Scientist: A tryptophan sits near the start of one helix in this binding site, with arginines and hydrophobic patches nearby. The target is a DUF4325 domain-containing protein from Pseudomonadota.

Its sequence is: MKTTKVIISTIVDGGICVAASDGQKVYRVIYDIITKGNRAEISFFGVTRMTTAFLNTAVGQLYGELEEGVIRKHLAPPVDYQDWHLARLKMVVERAKVFFADPPAIEKLFEDGRGDADE

The starting minibinder, 73 residues with three helices, is: MSSEEQIEAFLEVVRRLARENGGSMTRRELFIAAANQSDIENGLAEPTPAPETISAEEIAEFFRSVFDVDESQ

In silico complex, binder last:
């Protein structure tokens, strides 16, 4: 299994990671690496501004599209990070794992809301 | 705000948005909307670096929980 570095600042062509479209570009790169059976290593090199919204799109949505065990095997720990990069990634990933790990509980929320709004 | 408190704040936004939107959102869309909204409500949506710290123990726990890492030391 080959490890491929995912250099965010190269993919988004800059250090300012705020647009959802840039998040989608990074997501696609990671998704394609993993689904081809390789390992993705995220690098924060050159990232000077970054929203959690960017990370929710780039990384968080992986947990809705791939099994957690697949992500665990194929997503390497990130490199070239500062504390604030990692702290934000941690929150994004932890929320995504909780949200996507229990589909029946989430579906129940929709059912309860729809029952009230059936009219 | 602790990680547990941030998770609970996020789940409260999930519940609120699910009620407001019924079944019109996919699960992926609900996740993105609720996570982004929770960050806005908790003052975490700014793109600028902040003096966030993360301890070596927190890093190790996060890495073990998310990635397939070698636990040999």
């Amino acid at each position: 299994m080959k490890t491929t570095k995912v250099i965010i600042s190269t993919i988004v062509d800059g250090g300012i990671c705020v647009a959802a479209s840039d998040g989608q570009k990074v997501y696609r790169v990671i998704y394609d690496i993993i689904t081809k059976g390789n390992r993705a290593e995220i690098s924060f090199f050159g990232v000077t501004r970054m929203t959690t919204a960017f990370l929710n799109t780039a990384v968080g949505q992986l947990y809705g599209e791939l099994e957690e065990g697949v992500i665990r095997k194929h997503l390497a720990p990130p490199v070239d990070y500062q504390d604030w990069h990692l702290a934000r990634l941690k929150m994004v990933v932890e929320r995504a794992k909780v949200f996507f790990a229990d589909p029946p509980a989430i579906e129940k929320l929709f059912e309860d809301g729809r029952g009230d709004a059936d009219e | 705000m602790s990680s547990e408190e941030q998770i609970e704040a996020f789940l409260e936004v999930v519940r609120r948005l699910a009620r407001e939107n019924g079944g019109s959102m996919t699960r992926r869309e609900l996740f993105i909307a609720a996570a982004n909204q929770s960050d806005i409500e908790n003052g975490l949506a700014e793109p600028t670096p902040a003096p966030e710290t993360i301890s070596a123990e927190e890093i190790a726990e996060f890495f073990r929980s998310v990635f397939d890492v070698d636990e040999s030391q």

How do they meet?

Colleague: Every structure and binding outcome here comes from a model, and none from measurement. Binder helices 1 and 2 gather around target Arg95 and Phe99, a long loop passes target Trp84 and Arg88, and helix 3 covers target Pro77, Pro78 and Leu86. Each mutant is built on and compared with the template, the best binder so far.

Scientist: What happens with asparagine in place of Ile32, tyrosine in place of Pro49, arginine in place of Glu52 and isoleucine in place of Phe63?

Colleague: That mutant is predicted to bind worse. Binder Phe63 lies against target Pro77, Pro78, Tyr81 and Leu86, whereas isoleucine holds only Pro77. The new arginine gives up a salt bridge to target Arg88 and puts positive charge near target Lys90. Either change could contribute.

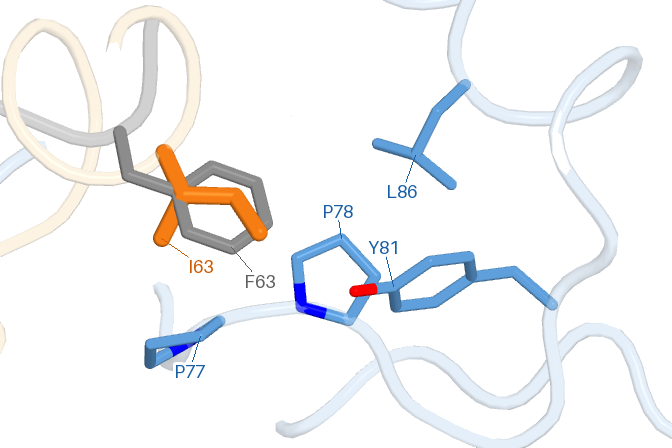
Isoleucine (orange) in place of Phe63 (gray), with target Pro77, Pro78, Tyr81 and Leu86 (blue). Only one of the repeated predictions is pictured each time, with dashes for its possible hydrogen bonds; a bond that most other predictions lack is treated as absent in the text.

Scientist: And tyrosine in place of Gly22, isoleucine in place of Phe31, tyrosine in place of Ile32 and tryptophan in place of Ala35?

Colleague: It is expected to be a far weaker binder. On helix 2, Phe31 nestles among target Gly60, Arg95, Ala96, Phe99 and Phe100, but isoleucine reaches only Phe99. The tryptophan picks up the abandoned residues, apparently without compensating.

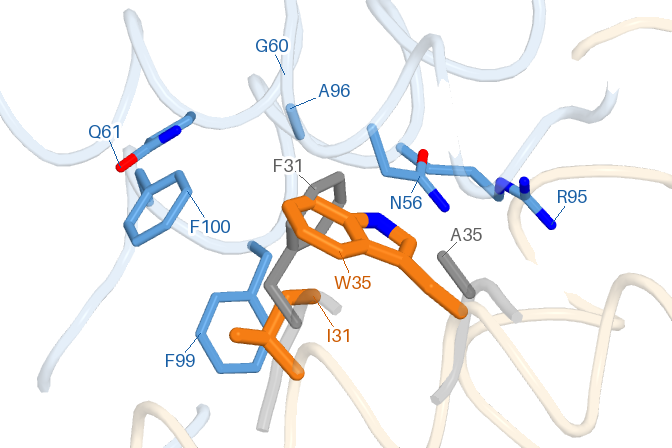
Isoleucine in place of Phe31 and tryptophan in place of Ala35, with target Arg95, Phe99 and Phe100.

Scientist: What about valine in place of Arg28 and aspartate in place of Thr48?

Colleague: The pair is predicted to improve binding, and this becomes the template. On helix 2, valine trades a salt bridge with target Glu65 for nonpolar contact with target Gly64 and Phe100. In the loop, aspartate adds a salt bridge to target Arg49. Either or both may be responsible.

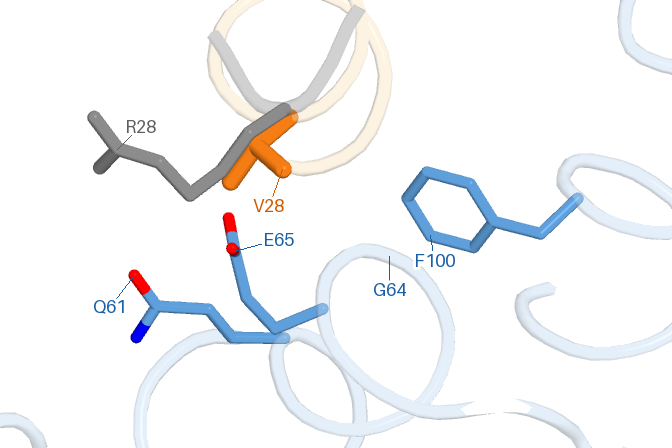
Valine in place of Arg28, with target Gln61, Gly64, Glu65 and Phe100.

Scientist: Suppose we put tryptophan in place of Ala50, threonine in place of Ile54 and glutamine in place of Phe62?

Colleague: By the model, that is less likely to bind. Phe62, on helix 3, rests against target Leu86, Leu89, Lys90 and Val93, and polar glutamine keeps only the lysine. Threonine also lets go of target Leu86, and binder Glu52 loses its salt bridge. These losses seem to outweigh tryptophan's contacts with target Arg88 and Met91.

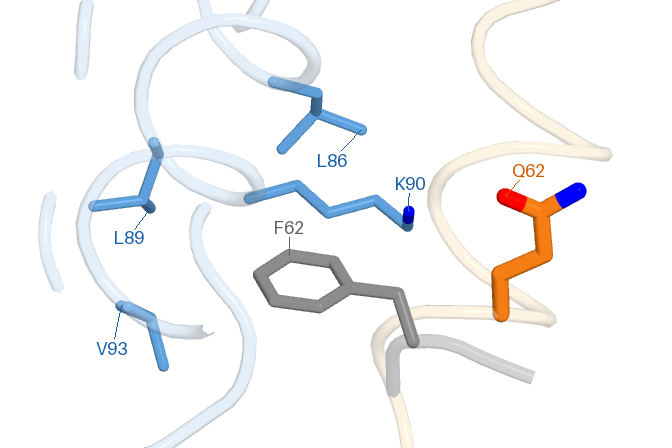
Glutamine in place of Phe62, with target Leu86, Leu89, Lys90 and Val93.

Scientist: How about aspartate in place of Ile7, isoleucine in place of Arg27 and tyrosine in place of Phe31?

Colleague: These mutations are predicted to impair binding. Aspartate loses Ile7's hold on target Glu94, Arg95 and Val98, and three neighbours on helix 1 lose contacts too. That loosening may cancel any benefit from the new isoleucine's wider hydrophobic contact.

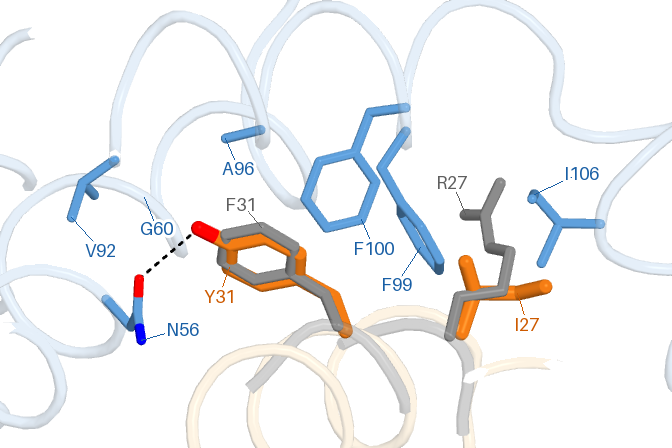
Tyrosine in place of Phe31 and isoleucine in place of Arg27, with target Asn56, Phe99, Phe100 and Ile106.

Scientist: And tyrosine in place of Phe31 again, with phenylalanine in place of Ser65 and valine in place of Phe67?

Colleague: A weaker binder is expected. Tyrosine again hydrogen-bonds to target Asn56 but leaves target Arg95. On helix 3, Phe67 spans target Leu75 through Pro78, and the smaller valine misses Ala76 and Pro78. Neither mutant isolates the tyrosine's effect.

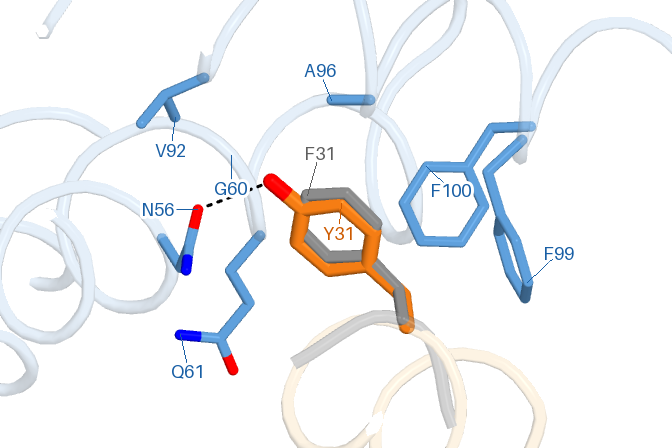
Tyrosine in place of Phe31, with target Asn56, Gly60, Phe99 and Phe100.

Scientist: What of asparagine in place of Asp48, aspartate in place of Glu52 and aspartate in place of Ser65?

Colleague: Predicted binding is about the same, so the template stays. Asparagine swaps the salt bridge with target Arg49 for a hydrogen bond, and the shorter acid at binder position 52 still reaches target Arg88. Binder position 65 bonds through its backbone, which aspartate also supplies.

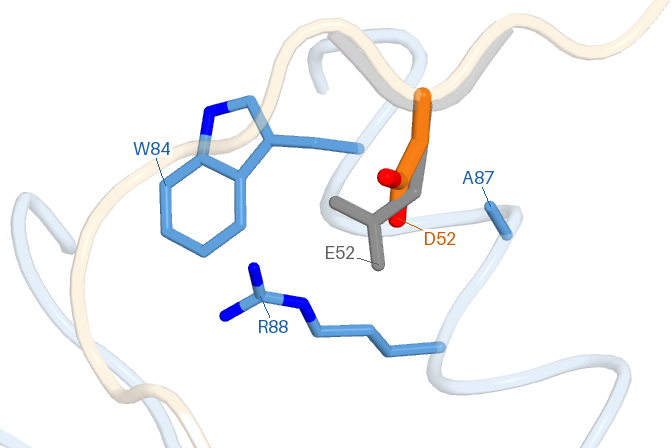
Aspartate in place of Glu52, with target Trp84, Ala87 and Arg88.

Scientist: What follows from alanine in place of Leu30, methionine in place of Asp48, phenylalanine in place of Glu58 and leucine in place of Phe63?

Colleague: The mutant is predicted to bind far worse. Of Phe63's partners, leucine retains only target Pro78, while alanine on helix 2 falls short of target Phe99. The loop's salt bridges to target Arg49 and Arg88 both disappear, and the new phenylalanine finds no lasting partner.

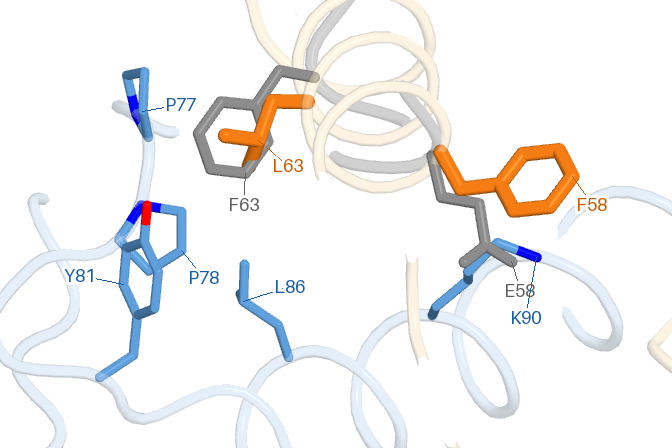
Leucine in place of Phe63 and phenylalanine in place of Glu58, with target Pro78, Leu86 and Lys90.

Scientist: Consider tryptophan in place of Arg27, tyrosine in place of Val28, aspartate in place of Glu46 and tyrosine in place of Asp68.

Colleague: That is less likely to bind, by the model. Tryptophan reaches target Pro103, Glu107 and Phe110, but binder Tyr28 lacks valine's contacts with target Gly64 and Phe100. Binder Phe31 also loses target Asn56 and Arg95, so the added bulk may unseat helix 2.

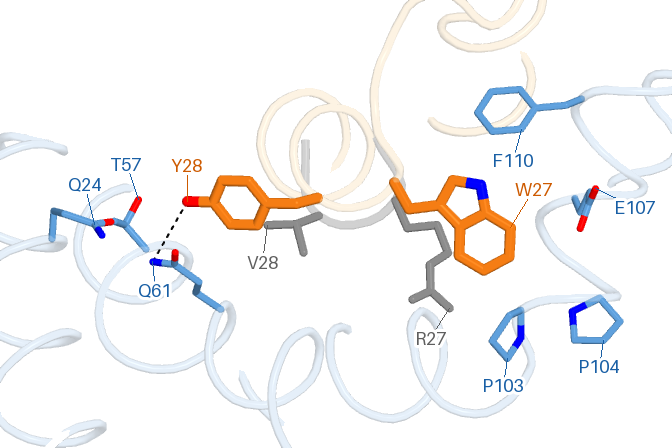
Tryptophan in place of Arg27 and tyrosine in place of Val28, with target Gln61, Pro103, Glu107 and Phe110.

Scientist: And alanine in place of Arg27, leucine in place of Glu46 and arginine in place of Glu61?

Colleague: This is expected to be a stronger binder, and it becomes the template. Alanine only grazes target Ile106, where arginine makes firmer contact. Leucine keeps the loop's backbone bond to target Arg88, and binder position 61 has no steady partner either way. The contacts don't explain the gain.

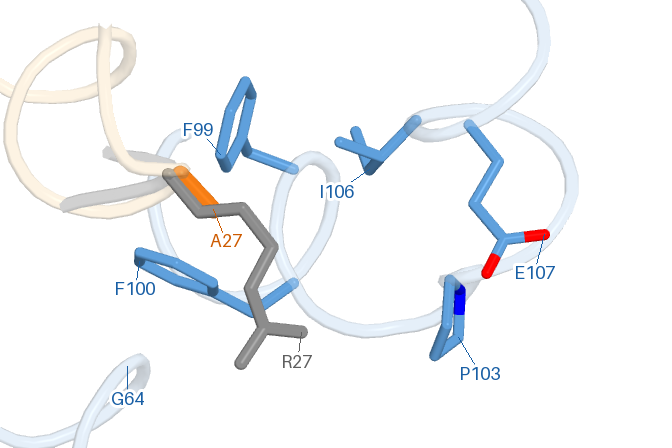
Alanine in place of Arg27, with target Phe99, Phe100 and Ile106.

Scientist: What about glutamate in place of Ala35 and asparagine in place of Asp68?

Colleague: They are predicted to impair binding greatly. Glutamate gains a salt bridge to target Arg95, and asparagine, in the tail, adds hydrogen bonds to target Lys73 and Leu75. However, binder Phe31 loses target Arg95, and binder Val28 loses target Gln61. Perhaps glutamate crowds helix 2, or shedding its water costs more than the bridge repays.

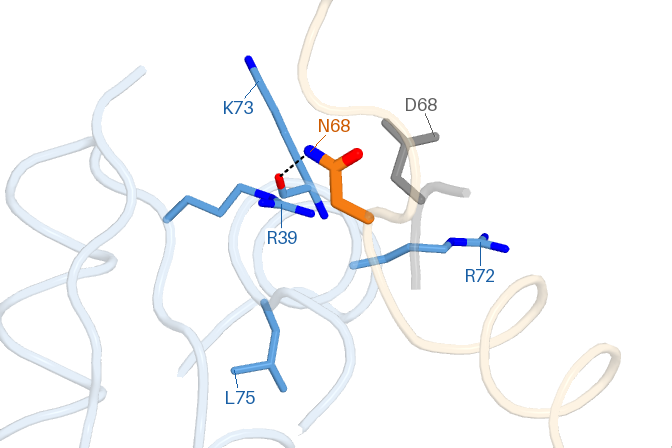
Asparagine in place of Asp68, with target Arg39, Arg72, Lys73 and Leu75.

Scientist: Suppose we have isoleucine in place of Gln6, aspartate in place of Ser65, glycine in place of Asp68 and tryptophan in place of Glu71?

Colleague: That mutant is predicted to bind better and takes over as the template. Isoleucine keeps contact with target Met91, and aspartate keeps backbone bonds to target Arg72 and Lys97. Glycine gives up bonds to target Arg39 and Arg72, while binder Val69 settles onto target Pro77 and tryptophan brushes target Tyr81. The tail may sit more comfortably, but the contacts give no clear reason.

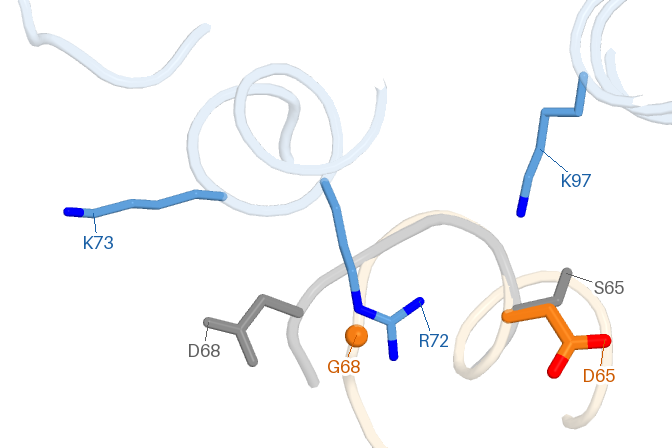
Aspartate in place of Ser65 and glycine in place of Asp68, with target Arg72, Lys73 and Lys97.

Scientist: How about leucine in place of Ile7, glutamate in place of Arg19 and tryptophan in place of Arg64?

Colleague: By the model, it is about as likely to bind, and the template stands. Leucine keeps target Val98 and adds target Arg95. Binder position 19 still only skims target Gly113, and position 64 holds target Arg72 through its backbone, which may explain the tolerance.

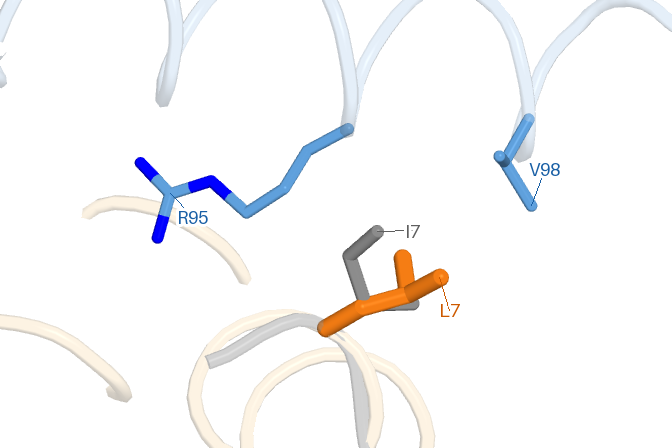
Leucine in place of Ile7, with target Arg95 and Val98.

Scientist: And lysine in place of Ala18, methionine in place of Asn21 and alanine in place of Phe63?

Colleague: A much weaker binder is expected. On helix 1, lysine reaches target Phe110 and methionine finds nothing steady. Alanine loses all of Phe63's contacts, the likeliest cause, even though binder Trp71 moves onto target Pro77 and Pro78.

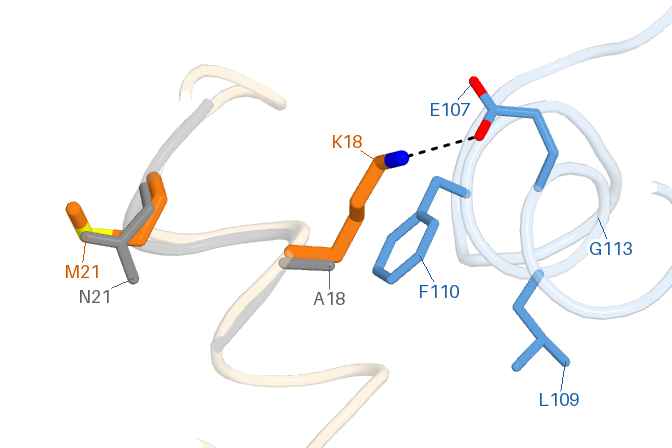
Lysine in place of Ala18 and methionine in place of Asn21, with target Leu109, Phe110 and Gly113.

Scientist: What happens with proline in place of Ala27, serine in place of Val28 and tyrosine in place of Phe63?

Colleague: Predicted binding hardly changes, so the template is kept. Tyrosine stays on target Pro77 and hydrogen-bonds to target Tyr81, suggesting that another aromatic ring can serve here. Serine exchanges valine's contacts for a hydrogen bond to target Glu65, and proline meets target Phe110.

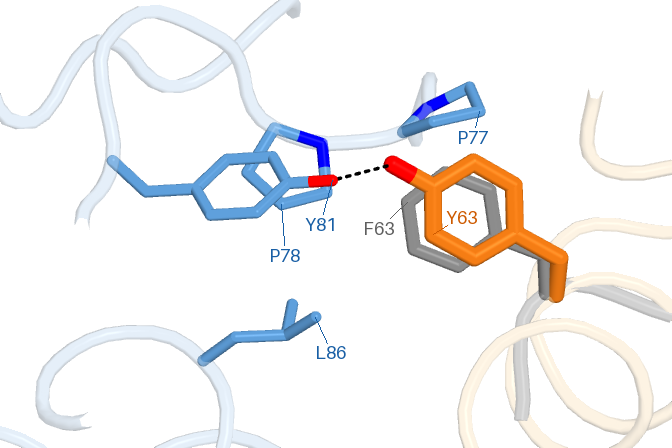
Tyrosine in place of Phe63, with target Pro77, Pro78, Tyr81 and Leu86.

Scientist: And lysine in place of Gly22 with tyrosine in place of Glu58?

Colleague: That is predicted to bind worse. Tyrosine leans on target Lys90, but binder Glu52 loses its salt bridge to target Arg88. Lysine makes only glancing contact with target Gly113 and Arg114, and may suit the turn after helix 1 less well than flexible glycine.

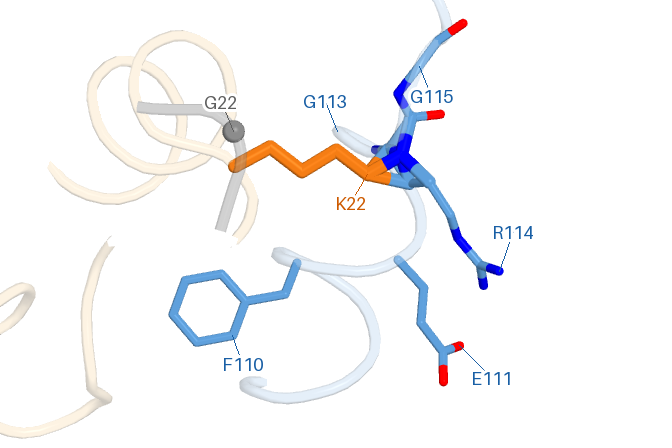
Lysine in place of Gly22, with target Gly113 and Arg114.

Scientist: Which design comes out best overall?

Colleague: The template carrying Ile6, Ala27, Val28, Leu46, Asp48, Arg61, Asp65, Gly68 and Trp71. It is predicted to bind far better than the start, and the model is confident of its interface.

Its sequence is: MSSEEIIEAFLEVVRRLARENGGSMTAVELFIAAANQSDIENGLALPDPAPETISAEEIARFFRDVFGVDWSQ

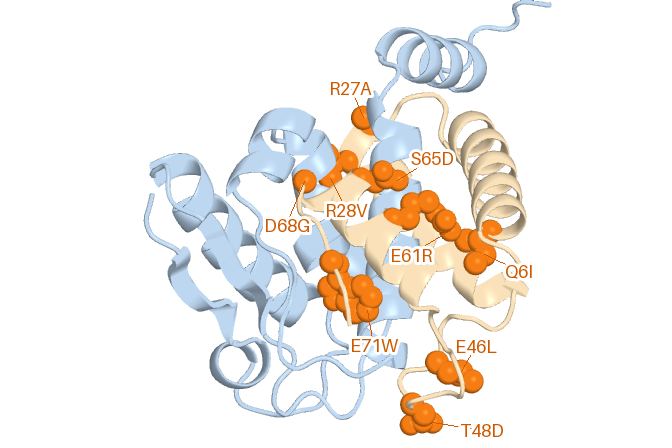
The final complex, with the target pale blue, the binder pale orange and side chains that differ from the start as orange spheres.

Scientist: So what does this target want from a binder?

Colleague: Since the mutations come in groups, each preference is an inference. The predictions favor aromatic rings on the hydrophobic patches: binder Phe31 beside target Phe99 and Phe100, binder Phe62 on target Leu86 and Leu89, and binder Phe63 and Phe67 over target Pro77 and Pro78, with tyrosine tolerated at 63. In the binder's loop, they favor an acid at 52 for target Arg88, and aspartate or asparagine at 48 for target Arg49. Elsewhere on the binder, they lean toward compact residues at 27 and 28, alanine at 35, and aliphatic side chains at 7 and 30. They argue against shrinking the rings, crowding helix 2 or breaking the salt bridge to target Arg88, even in exchange for new contacts elsewhere.